Student: The target is Rpo5, a subunit of archaeal DNA-directed RNA polymerase. Its site combines helix, strand and loop residues, and the binder is a nanobody.

Target sequence: MKIDILKHTLVPHHEIHEILSAEEVEKLLKTYKIKKEDLPQILVTDPVVKAIGAKEGDVIKIIRRSPTAGESVAYRLVVRKEII

Starting nanobody: QVQLQESGGGLVQPGGSLRLSCAASGFPVIKYAMGWFRQAPGKEREFVAASILGGIETNYADSVKGRFTISTDNAKNTVYLQMNSLNSGDTAVYYCAATRAKSYRFSDPSEYKYWGQGTQVTVSS

The predicted pose of the binder on its target:
């Protein structure tokens, strides 16, 4: 099985990608008591990032809906180069 | 210095429930991606569930959605897998795994750096 963000969005109603505002990012980080750099990363060169116009430093909210399992949410920090 | 220790496996009847625990040491689970994987005899290790950064994001394999719940207790630095409505297809050795939350391919076992030794879950008819 080879599913990534692009393949998962072949049926658009499964994933929605939103760029969070600075206020929304601040609230997220305070709520979970984390730093922005703790978030899982996505490359600025990723085709989904390019398609939605996200830039390095943006936080993307991914809303996933499954016909059988309901809704889940993921967050990704846009980076120019992965930091391990 | 990083160690993962699973517990809670055992024998259970179909339709029953079981709760697995994974005690982590050497790192805070709130900074990591914590995954559960399972492997039945003669099969490849398969993804079950993941909890990212202490539960900010959770992911489940389709085969367990609605039946299994992953959770964390950050004070105890422990991750749990609550397994309900168990059937014979759930029989496997269950492994706890950890990696830094920077990677986003949390269902891929090759993304996980640290692994526990596994705990056997057997669902007998």
């Amino acid at each position: 099985m080879k599913i990534d963000i692009l393949k998962h969005t072949l049926v658009p109603h499964h994933e929605i990608h939103e760029i969070l505002s600075a206020e929304e990012v601040e609230k997220l980080l305070k709520t979970y008591k984390i730093k922005k750099e703790d978030l899982p990363q996505i490359l600025v060169t990723d085709p989904v990032v390019k398609a939605i116009g996200a830039k390095e430093g943006d936080v993307i909210k991914i809303i996933r809906r499954s016909p059988t399992a309901g809704e889940s949410v993921a967050y990704r920090l846009v980076v120019r180069k992965e930091i391990i | 210095q990083v160690q993962l220790q699973e517990s809670g496996g055992g024998l259970v009847q179909p339709g029953g429930s079981l709760r697995l625990s994974c005690a982590a040491s050497g790192f805070p689970v709130i900074k990591y991606a914590m995954g559960w994987f399972r492997q039945a005899p003669g099969k490849e290790r398969e993804f079950v569930a993941a909890s990212i950064l202490g539960g900010i994001e959770t992911n489940y394999a389709d085969s367990v959605k609605g039946r299994f719940t992953i959770s964390t207790d950050n004070a105890k630095n422990t991750v749990y897998l609550q397994m309900n409505s168990l059937n014979s297809g759930d029989t496997a050795v269950y492994y706890c795994a950890a990696t830094r939350a920077k990677s986003y391919r949390f269902s891929d076992p090759s993304e996980y750096k640290y692994w526990g030794q596994g705990t056997q879950v057997t669902v007998s008819s």

Tutor: All structures and binding effects here are computed estimates, untested by experiment. Numbering runs sequentially along each chain, without an antibody scheme. Each design alters the template, meaning the best design so far.

Student: The binder's Tyr104, in CDR3, rests against target Gln41 and Arg76. Does Y104S help, hurt, or do neither?

Tutor: It is predicted to help, and joins the template. Serine only grazes target Pro40, Gln41 and Arg76, while binder Leu53 gains contact with target Ile34. A small residue may fit more easily here.

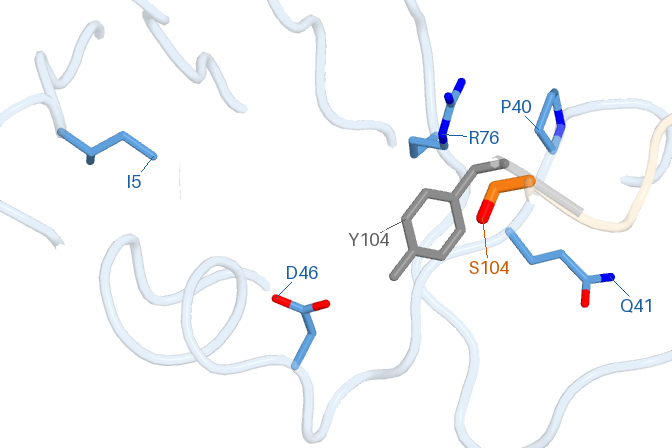
Y104S is shown with the old side chain gray, the new one orange, and target residues including Pro40, Gln41 and Arg76 blue. Only one of the repeated predictions is pictured each time, with dashes for its possible hydrogen bonds; some don't hold up in repeat predictions, and the text doesn't count them.

Student: In CDR2, Leu53 touches target Ile34, Asp38 and Leu39. What is the expected outcome of L53D?

Tutor: Probably greatly diminished binding. No reliable pose emerges, so new contacts are unknown. Aspartate plausibly sacrifices hydrophobic packing and repels Asp38.

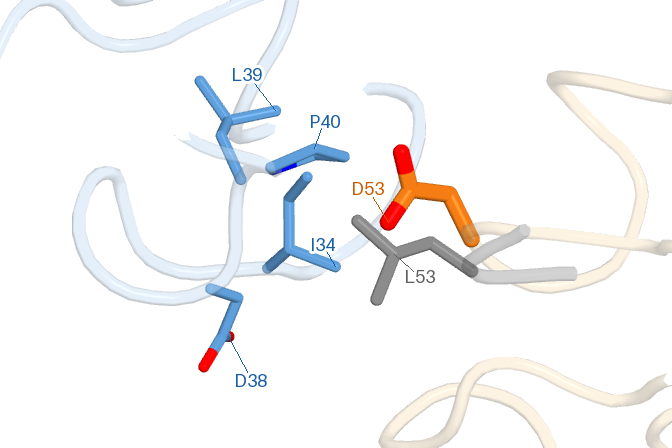
L53D is overlaid on the earlier pose, beside target Ile34, Asp38 and Leu39.

Student: Binder Glu57 touches target Ala74 and forms a salt bridge with Arg76. How would E57V change the interaction?

Tutor: It would weaken it sharply, by prediction. The complex has no dependable arrangement, perhaps because valine cannot pair with the arginine's positive charge.

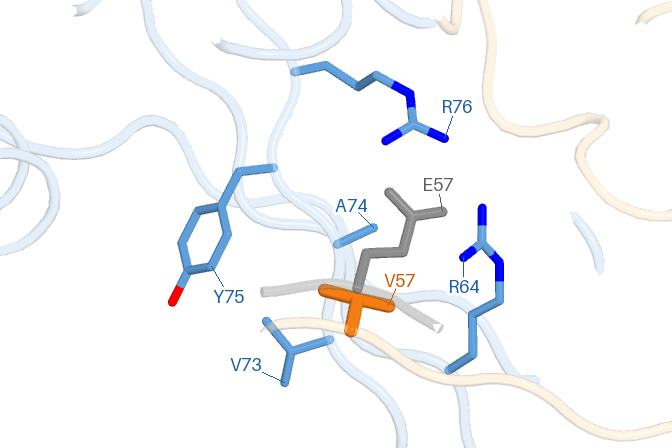
E57V appears with target Arg64, Ala74 and Arg76.

Student: Thr99, in CDR3, has no consistent target contact. How do you rate T99M?

Tutor: It helps in the model, so the template now carries Y104S and T99M. Methionine makes no lasting contact either, and binder Leu53 loses target Ile34. The contacts do not explain the gain.

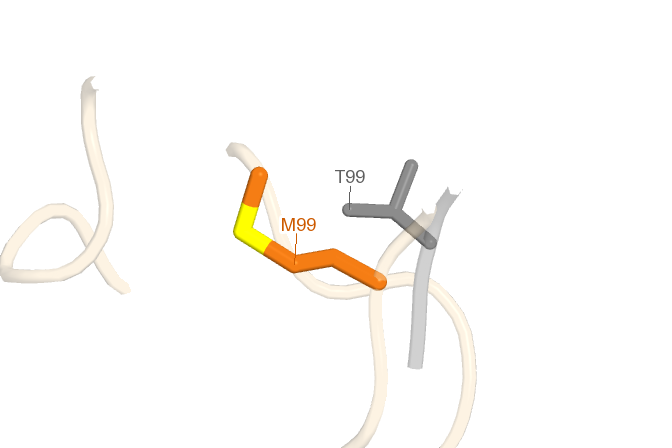
T99M is shown with no target residue close enough to draw.

Student: Phe106, also in CDR3, lies against target Pro40. What should I expect from F106P?

Tutor: Probably much poorer binding. Proline loses that contact, and binder Glu57 loses a salt bridge to target Arg64, although binder Lys102 gains packing against target Gln41. Aromatic rings stack well on proline, which may be what Phe106 contributes.

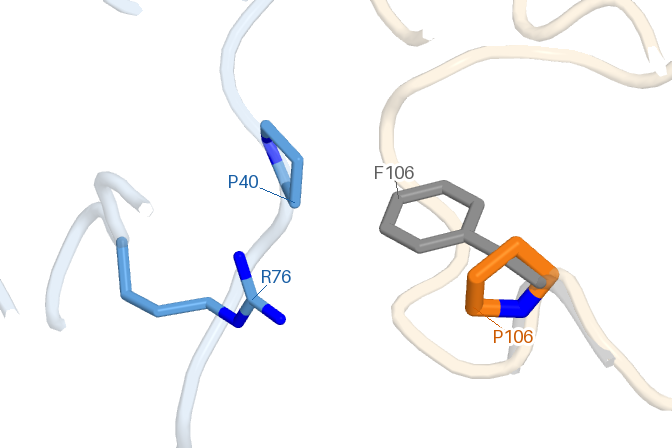
F106P appears with target Pro40 and Arg76.

Student: Binder Leu53 now sits against target Leu39. How would L53Y affect the interaction?

Tutor: It would greatly weaken it in the model. Tyrosine contacts target Ile34 and Asp38 and hydrogen-bonds to the latter's backbone, but binder Lys31 loses its salt bridge to Asp38. This spot seems to suit leucine better than either a charge or a bulky ring.

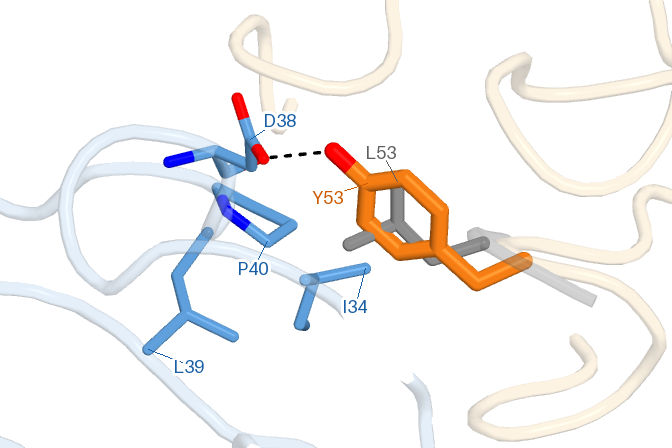
L53Y appears with target Ile34, Asp38 and Leu39.

Student: Ile56, in CDR2, nestles among target Leu28, Tyr32 and Tyr75. Is I56K helpful, harmful or neutral?

Tutor: Very harmful to predicted binding. Lysine keeps only Tyr32. Binder Lys31 also loses its bridge to target Asp38, and binder Lys65 its contact with target Ala69. The hydrophobic patch probably prefers a branched, uncharged side chain.

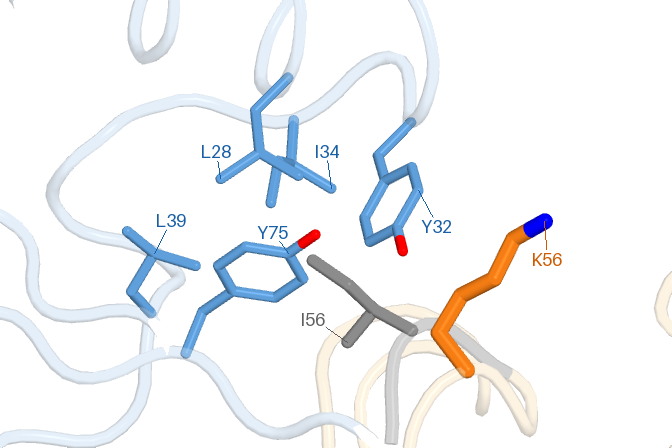
I56K appears with target Leu28, Tyr32 and Tyr75.

Student: What is the expected outcome of F106D, replacing the binder's ring on target Pro40?

Tutor: Probably diminished binding. Aspartate finds no stable partner. Binder Leu53 regains target Ile34, while binder Lys65 loses target Ala69. A short, charged group is presumably a poor substitute for a broad nonpolar face.

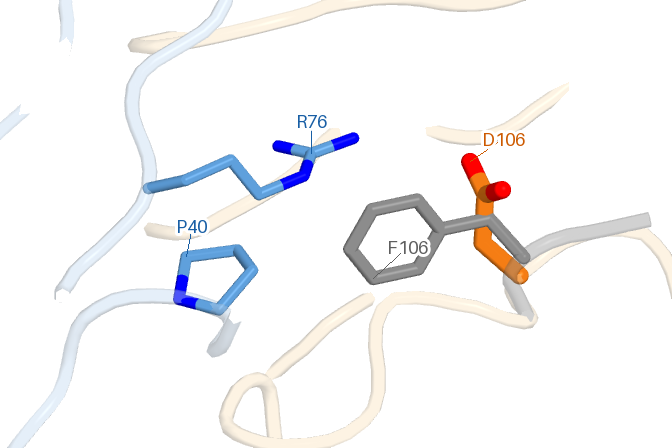
F106D is drawn with target Pro40 and Arg76.

Student: Ala101, in CDR3, just brushes target Asp38, Leu39 and Pro40. How would A101G change things?

Tutor: It would weaken the modelled interaction. Those light contacts disappear, though binder Lys102 settles against target Gln41. Losing the methyl group may also make the loop too flexible.

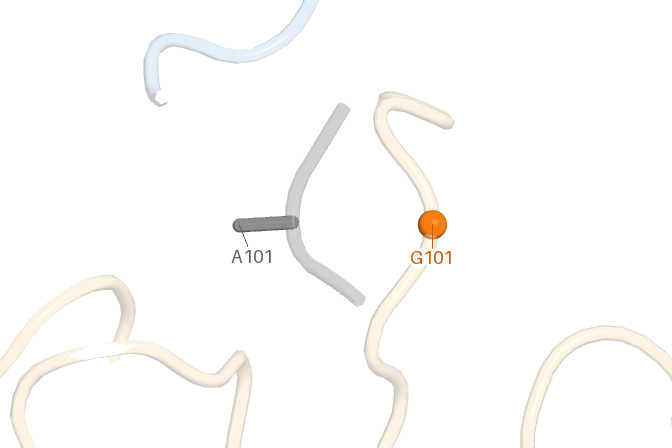
A101G is shown with the old binder overlaid on the new pose and no target residue near enough to draw.

Student: How do you rate F106M, which exchanges the binder's Pro40-contacting ring for a flexible nonpolar chain?

Tutor: It hurts predicted binding badly. Methionine has no steady hold on the target. Binder Lys102 gains packing with target Gln41, but binder Lys65 loses target Ala69. Hydrophobicity alone seems insufficient.

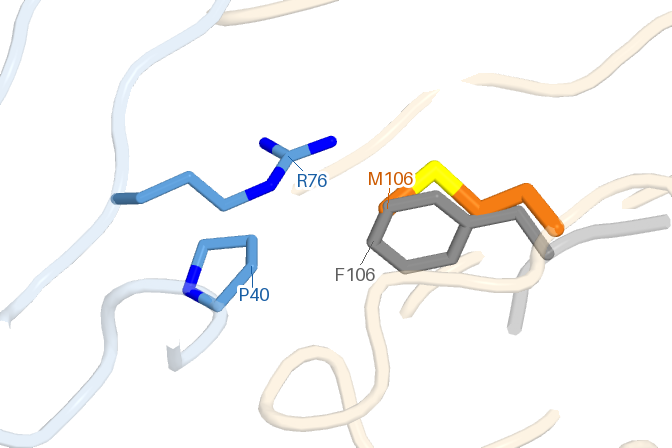
F106M is shown alongside target Pro40 and Arg76.

Student: And what is expected of F106L, putting a branched chain where the binder meets target Pro40?

Tutor: Probably much weaker binding. Leucine also misses Pro40, although binder Leu53 picks up target Ile34. This suggests that phenylalanine's flat shape and reach matter.

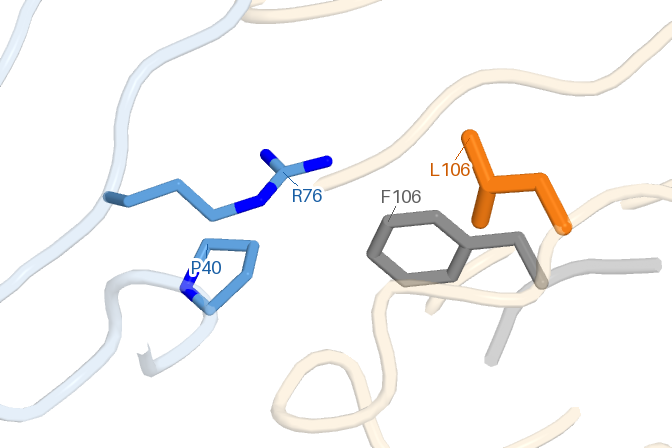
F106L appears with target Pro40 and Arg76.

Student: In the current template, Ser104 leans on target Arg76. How would S104K alter the interaction?

Tutor: It would likely weaken it. Lysine still touches Arg76, but binder Arg105 loses its salt bridge with target Glu82. Extra bulk may be the trouble, compounded by a positive charge beside arginine.

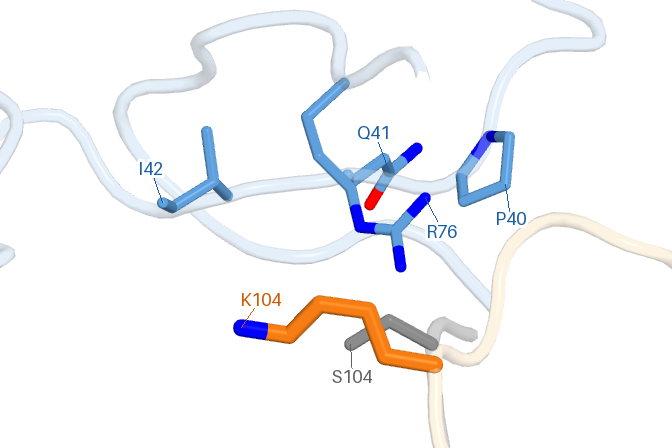
S104K appears with target Gln41, Ile42 and Arg76.

Student: Thr58, in CDR2, scarcely reaches target Ser72. Does T58I help, hurt, or do neither?

Tutor: It is predicted to be about neutral, and the template stays. Isoleucine makes no persistent contact, suggesting a peripheral position. The bridge from binder Arg105 to target Glu82 disappears here too, so it may be dispensable.

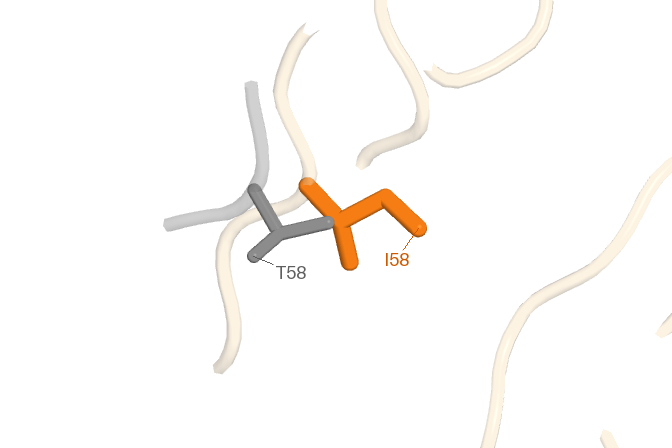
T58I is shown with no target residue within drawing range.

Student: What outcome is expected from F106T, a small polar replacement for the binder's ring against target Pro40?

Tutor: Probably reduced binding. Threonine does not engage the target, and binder Arg105 loses its bridge to target Glu82. The missing ring is again the likely cause, though the contacts leave unclear why threonine and aspartate cost less than the nonpolar replacements.

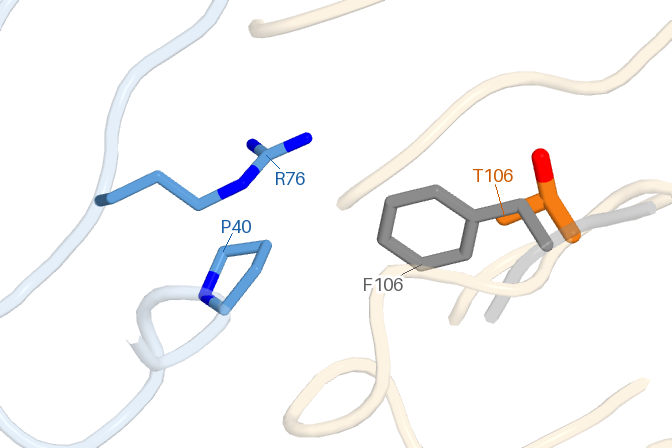
F106T is drawn with target Pro40 and Arg76.

Student: Asn59, in CDR2, hydrogen-bonds to target Arg64. How would N59Y change the interaction?

Tutor: It would weaken it, according to the prediction. Tyrosine bonds to target Arg76 instead, and binder Ser104 loses its contact there. Binder Glu57 gains a hydrogen bond to the backbone of target Tyr75 but loses its bridge to Arg64. The larger residue seems to disturb a polar network.

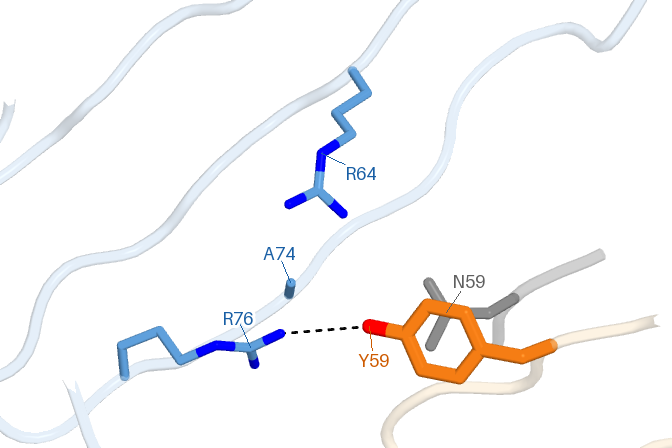
N59Y appears with target Arg64, Ala74 and Arg76.

Student: Back at binder Ser104, against target Arg76, how do you rate S104M?

Tutor: It hurts computed binding, even though methionine reaches target Gln41, Ile42 and Arg76. Serine outperforms tyrosine, lysine and methionine, so small size may count for more here than added contact.

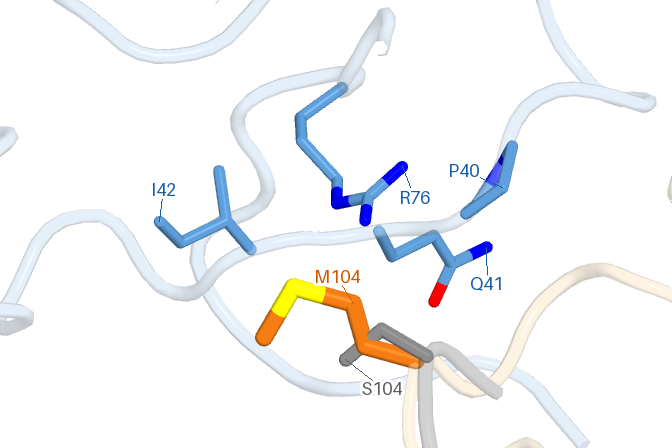
S104M is drawn with target Gln41, Ile42 and Arg76.

Student: Ile30, in CDR1, lightly touches target Ile34. What is the expected outcome of I30S?

Tutor: Probably improved binding, and the replacement is kept. Serine touches Ile34 just as lightly, so the contacts offer no explanation.

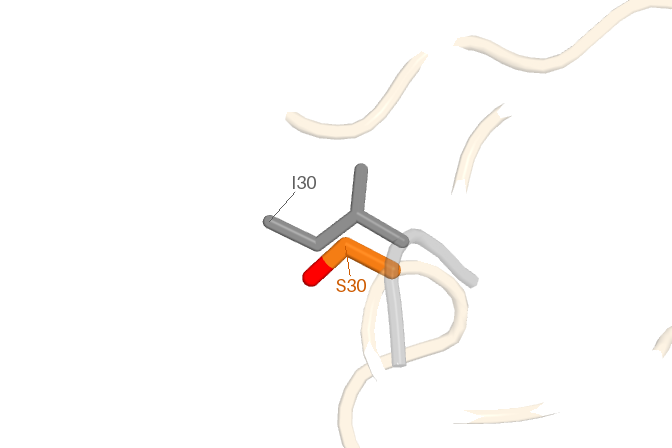
I30S is shown with no target residue near enough to include.

Student: Which design is best overall?

Tutor: The one combining I30S, T99M and Y104S. Its predicted binding is far better than the starting nanobody's, with moderate confidence in the modelled interface.

Final sequence: QVQLQESGGGLVQPGGSLRLSCAASGFPVSKYAMGWFRQAPGKEREFVAASILGGIETNYADSVKGRFTISTDNAKNTVYLQMNSLNSGDTAVYYCAAMRAKSSRFSDPSEYKYWGQGTQVTVSS

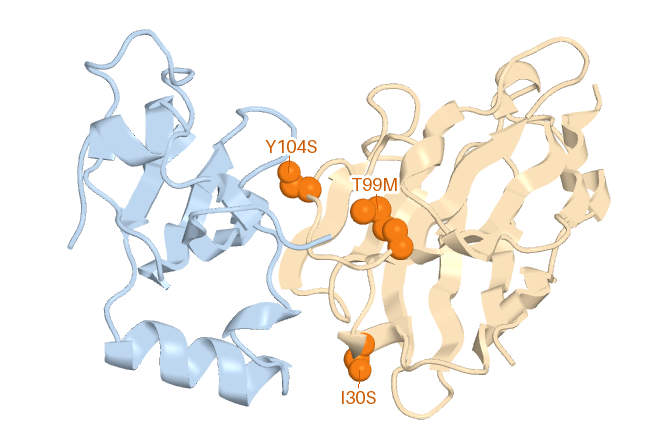
The whole final complex shows the target in pale blue, the binder in pale orange, and the side chains changed by I30S, T99M and Y104S as orange spheres.

Student: So what does this target want from a binder?

Tutor: The predictions favor three nonpolar anchors on the binder: branched Ile56 against target Leu28, Tyr32 and Tyr75, medium-sized Leu53 against target Asp38 and Leu39, and aromatic Phe106 on target Pro40. Around these, they favor complementary charges, with binder Lys31 meeting target Asp38 and binder Glu57 meeting target Arg76. Binder Lys102 adds a backbone hydrogen bond with target Gln41, and binder Arg105 a seemingly less important bridge to target Glu82.

Elsewhere on the binder, they prefer serine at 30 and 104, methionine at 99, asparagine at 59 and alanine at 101. They argue against aspartate or tyrosine at 53, lysine at 56, bulk at 59 or 104, glycine at 101, and losing either the negative charge at 57 or the ring at 106.